# Side-chain substitutions in a minibinder against ribosomal protein uL18

The site on large ribosomal subunit protein uL18 from Spiroplasma kunkelii posed a problem of mixed chemistry. Its strands expose aromatic rings among polar groups, so a binder had to cover hydrophobic surface while compensating for hydrogen bonds lost with the displaced water.

Target sequence: MANLQSKSSSAKRKRRHFRVRAKINGTTSVPRLNVFKSNGHFYAQLIDDVKQKTIVAASTLKMTGLKSTSNIAAAEKVGDEIAKKALDKKVTTVVFDRGGYLYHGKVKAFAEAARKAGLKF

Starting binder: SAADEAEANSPAGKRNGRRLSELILEFIEAGDDAEARQRVLNDLERLRRRAKGRIRRQIERFLRMNARQLRRLRRAQRRERAQQ

Predicted structure:
Amino acid sequence: MANLQSKSSSAKRKRRHFRVRAKINGTTSVPRLNVFKSNGHFYAQLIDDVKQKTIVAASTLKMTGLKSTSNIAAAEKVGDEIAKKALDKKVTTVVFDRGGYLYHGKVKAFAEAARKAGLKF
Amino acid sequence: SAADEAEANSPAGKRNGRRLSELILEFIEAGDDAEARQRVLNDLERLRRRAKGRIRRQIERFLRMNARQLRRLRRAQRRERAQQ
């Protein structure tokens, strides 16, 4: 405990915390639903951490007809789409990985839409 | 920050942001094609070196979030080269 804090710059402290205990892992039967935000787009992956492969994915990058790719409504559409893709692959229960983002705004809207579409987490 | 926003909206920032988006999609769609995923990894590293501000941090975040998959791909590639 003291060694971690006494040696840390802020960067060292962050890396140690992330590596040691904060990691969310999925399995083949309960995969990890992960989100990523880039400049102007929202992405989601369903990841099998045992096999280290992406099962299904969705993003605003491939969507048409959106008024904006970076708003709440766009994130909701990504949530709906990834949930439907997961269900097509017979996946209903996942562990949600916020990717270090706070649970509000687009991330919250994504999660609530995915739940509404049938994913359990 | 205002500086991060200005960089992201600059011509170079927009170009790098679009390229990042394309590479993320390629990584996801490659599935279990190890050669394709390794190529995307190499392209992401090149992009990280030239990107600045928010775009660079987004690339670094993506690499961290997929670190276990990426380490496995890199170890497999090293074994293949060592056997040649």

All structures and outcomes came from a model's assessment of the predicted interface, not from an assay.

The starting binder, the first current lead, engaged the site through helices 2 and 4. Helix 2 lay across target Tyr43 and Leu61, while helix 4 covered target Phe36 and Gly99.

## Arginine 54 to leucine and arginine 68 to histidine

Both substitutions fell in helix 4, where Arg54 hydrogen-bonded to target Asn39 and Arg68 sat near the similarly charged target Lys23. Predicted binding was essentially unchanged. Leu54 only grazed Asn39, His68 had no consistent partner, and binder Gln58 settled against Asn39. Either both arginines mattered little or the effects cancelled.

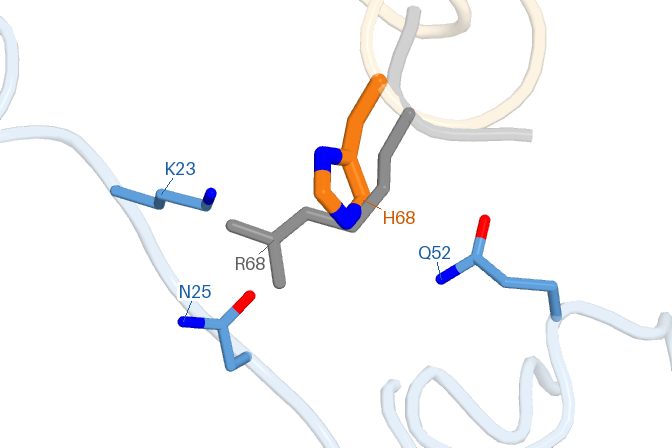
Arginine 68 to histidine, with the old side chain gray, the new one orange, and target Lys23, Asn25 and Gln52 blue. Throughout, dashed lines are the polar contacts of just the one model drawn; the text counts only contacts that most of the models share.

## Leucine 25 to alanine

Alanine replaced a helix 2 leucine that rested on target Leu61 and Lys62. The modelled interface held steady. Ala25 reached only Leu61, suggesting that packing against the lysine was dispensable.

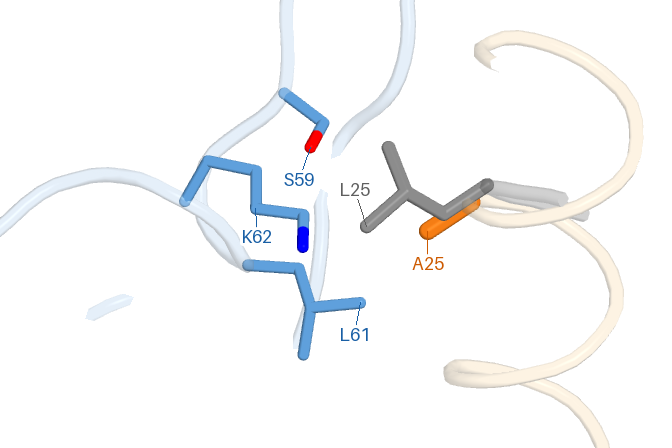
Leucine 25 to alanine, beside target Ser59, Leu61 and Lys62.

## Arginine 61 to isoleucine

On helix 4, Arg61 lay against target Phe36 and Tyr101 and hydrogen-bonded to the backbone of target Gly99. With isoleucine there, predicted affinity stayed level. Ile61 kept only Phe36, while binder Asp32 and Gln58 gained contacts with target Lys53 and Asn39, respectively, perhaps compensating.

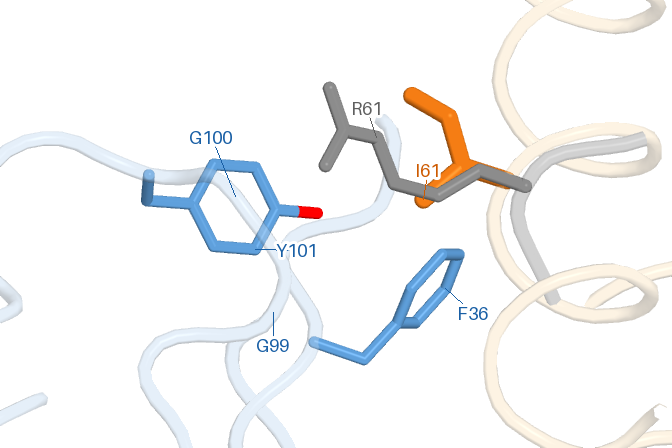
Arginine 61 to isoleucine, near target Phe36, Gly99 and Tyr101.

## Asparagine 66 to histidine

Asn66, on helix 4, only brushed target Gln45 and Ile47. The histidine variant was about as likely to bind, by the model. His66 hydrogen-bonded to Gln45, binder Arg37 bonded to target Thr54, and binder Asp32 met target Lys53. Such polar contacts may barely repay the cost of shedding water.

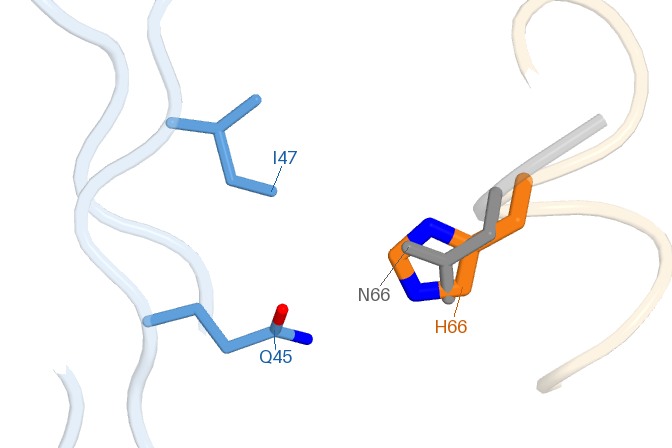
Asparagine 66 to histidine, with target Gln45 and Ile47.

## Serine 21 to phenylalanine

Ser21, on helix 2, hydrogen-bonded to target Tyr43 and nestled against target Leu61. Phenylalanine in its place sharply reduced predicted binding. The model could not place the binder reliably, plausibly because the ring both crowded the site and lacked serine's hydroxyl.

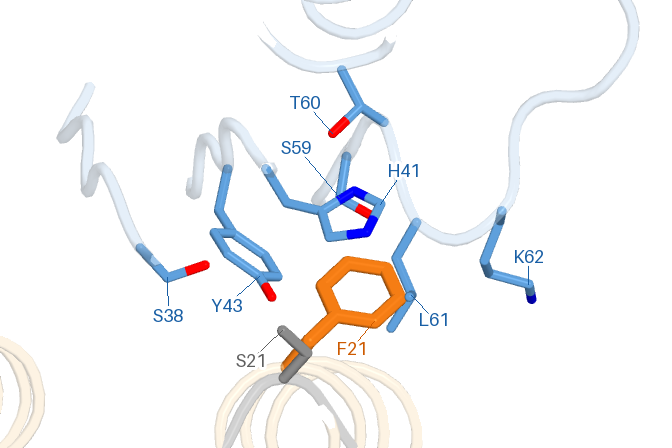
Serine 21 to phenylalanine, overlaid on the earlier pose among target His41, Tyr43 and Leu61.

## Serine 21 to tyrosine

This variant exchanged the same serine, partner to target Tyr43 and Leu61, for a ring bearing a hydroxyl. Predicted affinity decreased steeply, and no dependable pose emerged. A hydroxyl so far from the backbone apparently could not stand in for serine's, and both aromatic substitutions pointed to limited room.

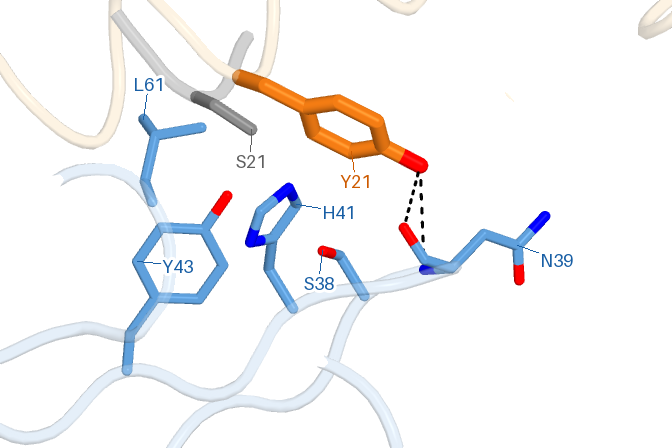
Serine 21 to tyrosine, near target His41, Tyr43 and Leu61.

## Isoleucine 55 to leucine and arginine 61 to valine

Of these helix 4 residues, Ile55 skimmed target Asn39, while Arg61 engaged target Phe36, Gly99 and Tyr101. Replacing both left predicted binding much the same. Leu55 had no regular contact, and Val61 retained Phe36, which may have sufficed. Binder Ile28 also reached target Tyr43, and binder Arg37 hydrogen-bonded to target Thr54.

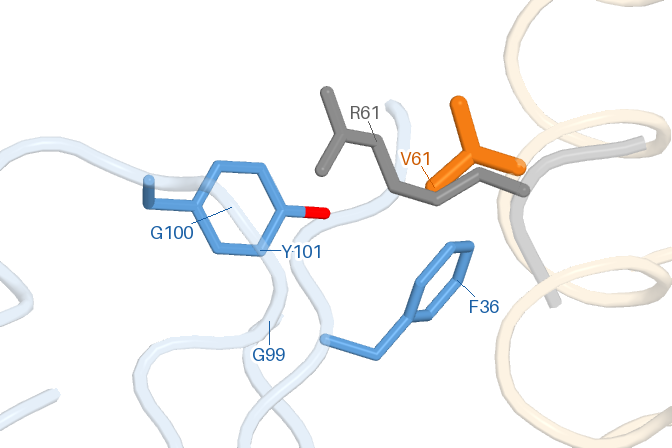
Arginine 61 to valine in the paired variant, with target Phe36, Gly99 and Tyr101.

## Arginine 37 to isoleucine

Arg37, on helix 3, had no persistent target partner in the current lead. Isoleucine was predicted neither to stabilize nor to destabilize the complex. It too stayed clear of the target, the likely explanation, although binder Gln58 gained packing against target Asn39.

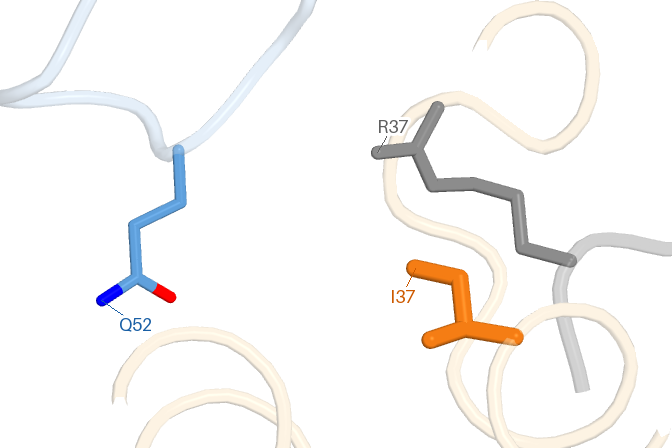
Arginine 37 to isoleucine, shown with target Gln52.

## Arginine 61 to phenylalanine and phenylalanine 62 to leucine

These helix 4 neighbours both pressed on target Phe36, with Arg61 also reaching target Gly99 and Tyr101. When both were substituted, the modelled interface deteriorated severely. The pose became too uncertain to read. Shifting the ring by one position may have spoiled the fit around Phe36, but the two effects could not be separated.

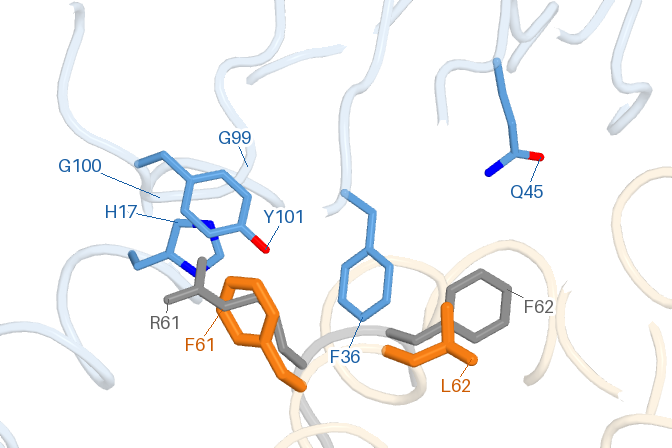
Arginine 61 to phenylalanine and phenylalanine 62 to leucine, around target Phe36, Gln45 and Tyr101.

## Arginine 61 to valine

Here valine alone replaced the arginine that touched target Phe36, Gly99 and Tyr101. Predicted affinity hardly moved. Val61 stayed against Phe36, and binder Gln58 picked up target Asn39. As with isoleucine, a compact aliphatic group seemed adequate.

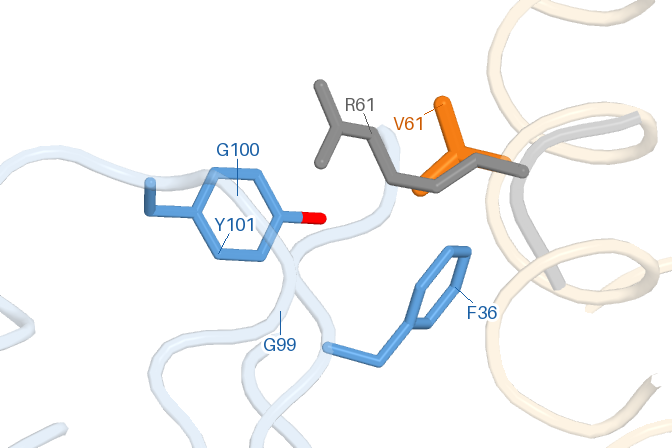
Arginine 61 to valine, facing target Phe36, Gly99 and Tyr101.

## Glutamine 58 to histidine and phenylalanine 62 to isoleucine

Along helix 4, Gln58 leaned on target Ser38 and Phe62 on target Phe36. The double variant was far less likely to bind, by the model, and had no well-defined pose. Both variants lacking Phe62 fared poorly, which suggested that its ring mattered, although neither changed it alone.

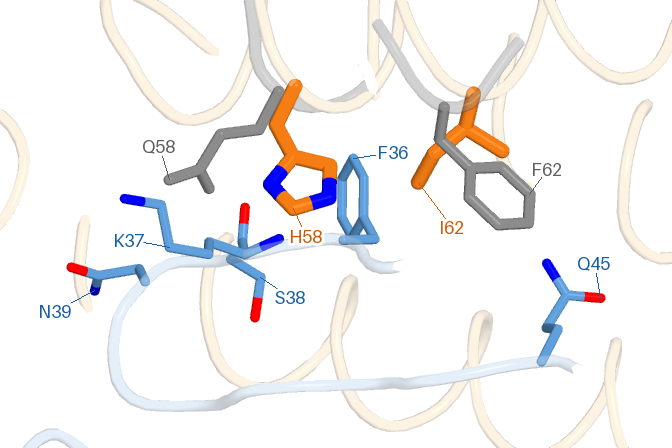
Glutamine 58 to histidine and phenylalanine 62 to isoleucine, overlaid on the earlier pose by target Phe36 and Ser38.

## Methionine 65 to glutamine

Met65, on helix 4, covered target Phe36 and Gly99. Glutamine improved predicted binding, and this variant became the current lead. Gln65 still lay against Gly99 and added hydrogen bonds to its backbone and to target Asn34. An amide of similar reach probably satisfied polar groups that methionine had merely covered.

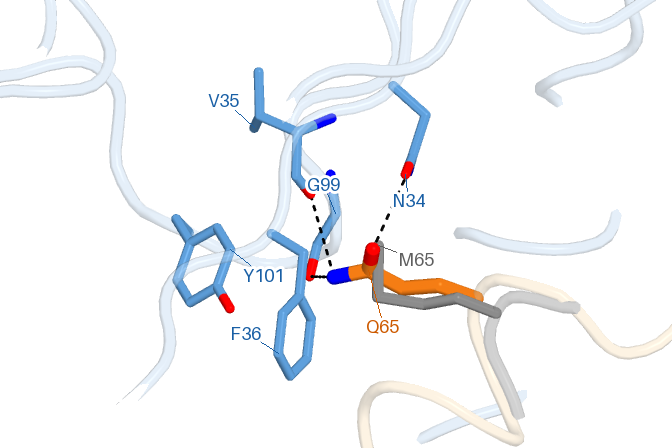
Methionine 65 to glutamine, among target Asn34, Phe36 and Gly99.

## Arginine 61 to tyrosine

With Gln65 carried forward, tyrosine replaced the arginine contacting target Phe36, Gly99 and Tyr101. The substitution was predicted to destabilize the complex greatly. No trustworthy pose remained. Since valine and isoleucine had been tolerated in the earlier lead, the broad, rigid ring was a likelier cause than the lost charge.

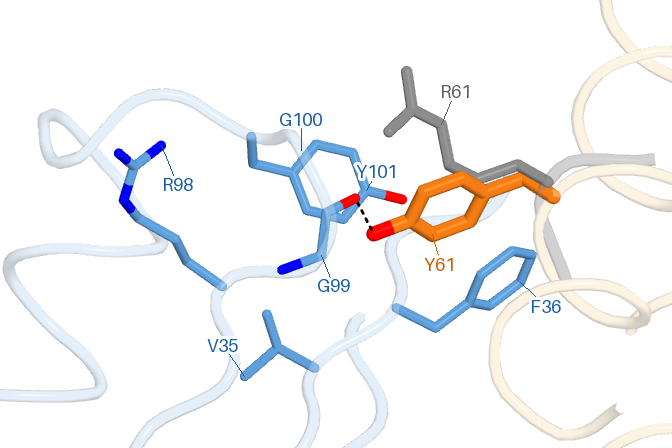
Arginine 61 to tyrosine, near target Phe36, Arg98, Gly99 and Tyr101.

## Isoleucine 28 to asparagine

Ile28, on helix 2, sat over the target's strand residues Gln45 and Ala57. Predicted affinity decreased with asparagine. Asn28 touched the same residues, so the contacts alone did not explain the loss. Burying an amide without a hydrogen-bond partner may have been the cost.

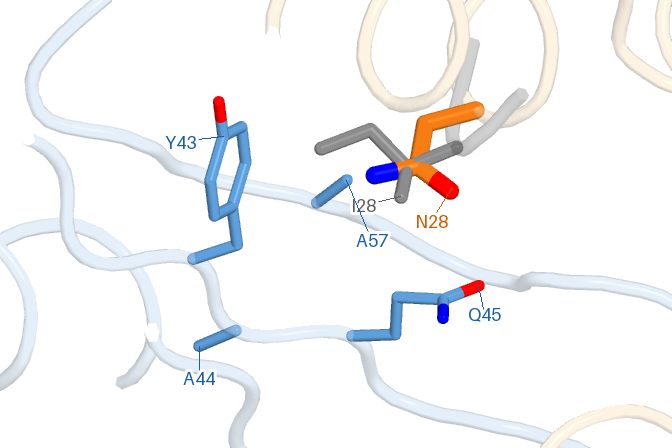
Isoleucine 28 to asparagine, with target Tyr43, Gln45 and Ala57.

## Glutamine 58 to aspartate

In the current lead, Gln58 on helix 4 touched target Ser38 and hydrogen-bonded to the backbone of target Asn39. With aspartate, the modelled interface improved greatly, and the substitution joined Gln65 in the current lead. Asp58 kept the packing and hydrogen-bonded to Ser38 itself. The backbone of binder Gly17 now bonded to Asn39, and binder Ile28 reached target Tyr43. A carboxylate accepts hydrogen bonds from hydroxyls well, and the shorter side chain may also have let helix 2 seat better.

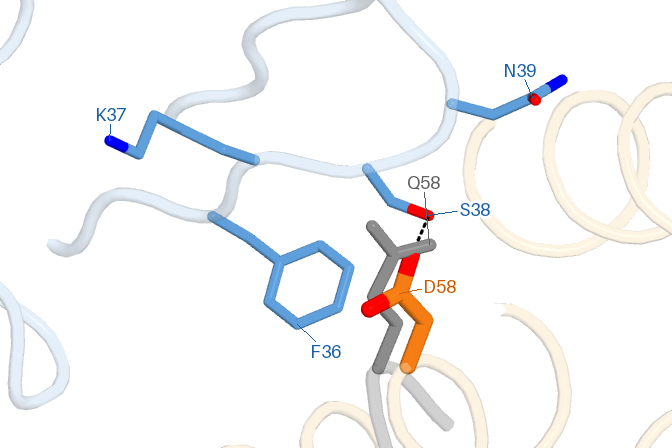
Glutamine 58 to aspartate, beside target Lys37, Ser38 and Asn39.

## Leucine 70 to valine and arginine 72 to phenylalanine

Neither helix 4 residue touched the target consistently in the current lead. Together the substitutions increased predicted affinity, and both were kept. Val70 remained off the interface, Phe72 lay against target Gln52, and binder Arg61 lost its packing against target Tyr101. The ring's contact with the glutamine was a plausible source of the gain, but neither substitution was tested alone.

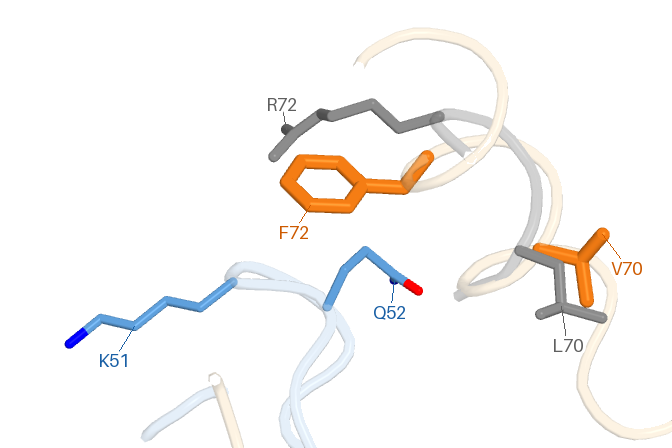
Leucine 70 to valine and arginine 72 to phenylalanine, with target Lys51 and Gln52.

## The resulting design and the target's preferences

The best design overall carried Asp58, Gln65, Val70 and Phe72, and its predicted binding was greatly improved over the start, with a confidently modelled interface.

Final binder: SAADEAEANSPAGKRNGRRLSELILEFIEAGDDAEARQRVLNDLERLRRRAKGRIRRDIERFLRQNARQVRFLRRAQRRERAQQ

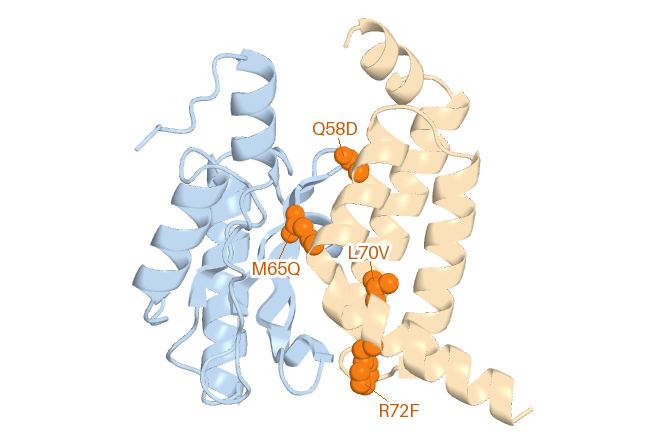
The final complex, with the target pale blue, the binder pale orange and the substituted side chains as orange spheres.

The predictions favored a hydrophobic centre, with binder Ile24, Ile28 and Phe62 covering target Phe36, Tyr43 and Ala57. Around it they favored polar side chains of suitable reach: a small serine at binder position 21 for target Tyr43, aspartate at 58 for target Ser38, and glutamine at 65 for target Asn34 and the Gly99 backbone. At the rim, binder Phe72 against target Gln52 was favored in combination with Val70. Binder Glu29 and Asp32 formed modelled salt bridges with target Lys62 and Lys53, though neither was varied.

The model was largely indifferent to the substitutions tried at binder positions 25, 37, 54, 55, 66 and 68, and accepted arginine, isoleucine or valine at 61. It disfavored aromatic rings at 21 and 61, asparagine at 28 and, on the evidence of paired substitutions only, removing the ring at 62.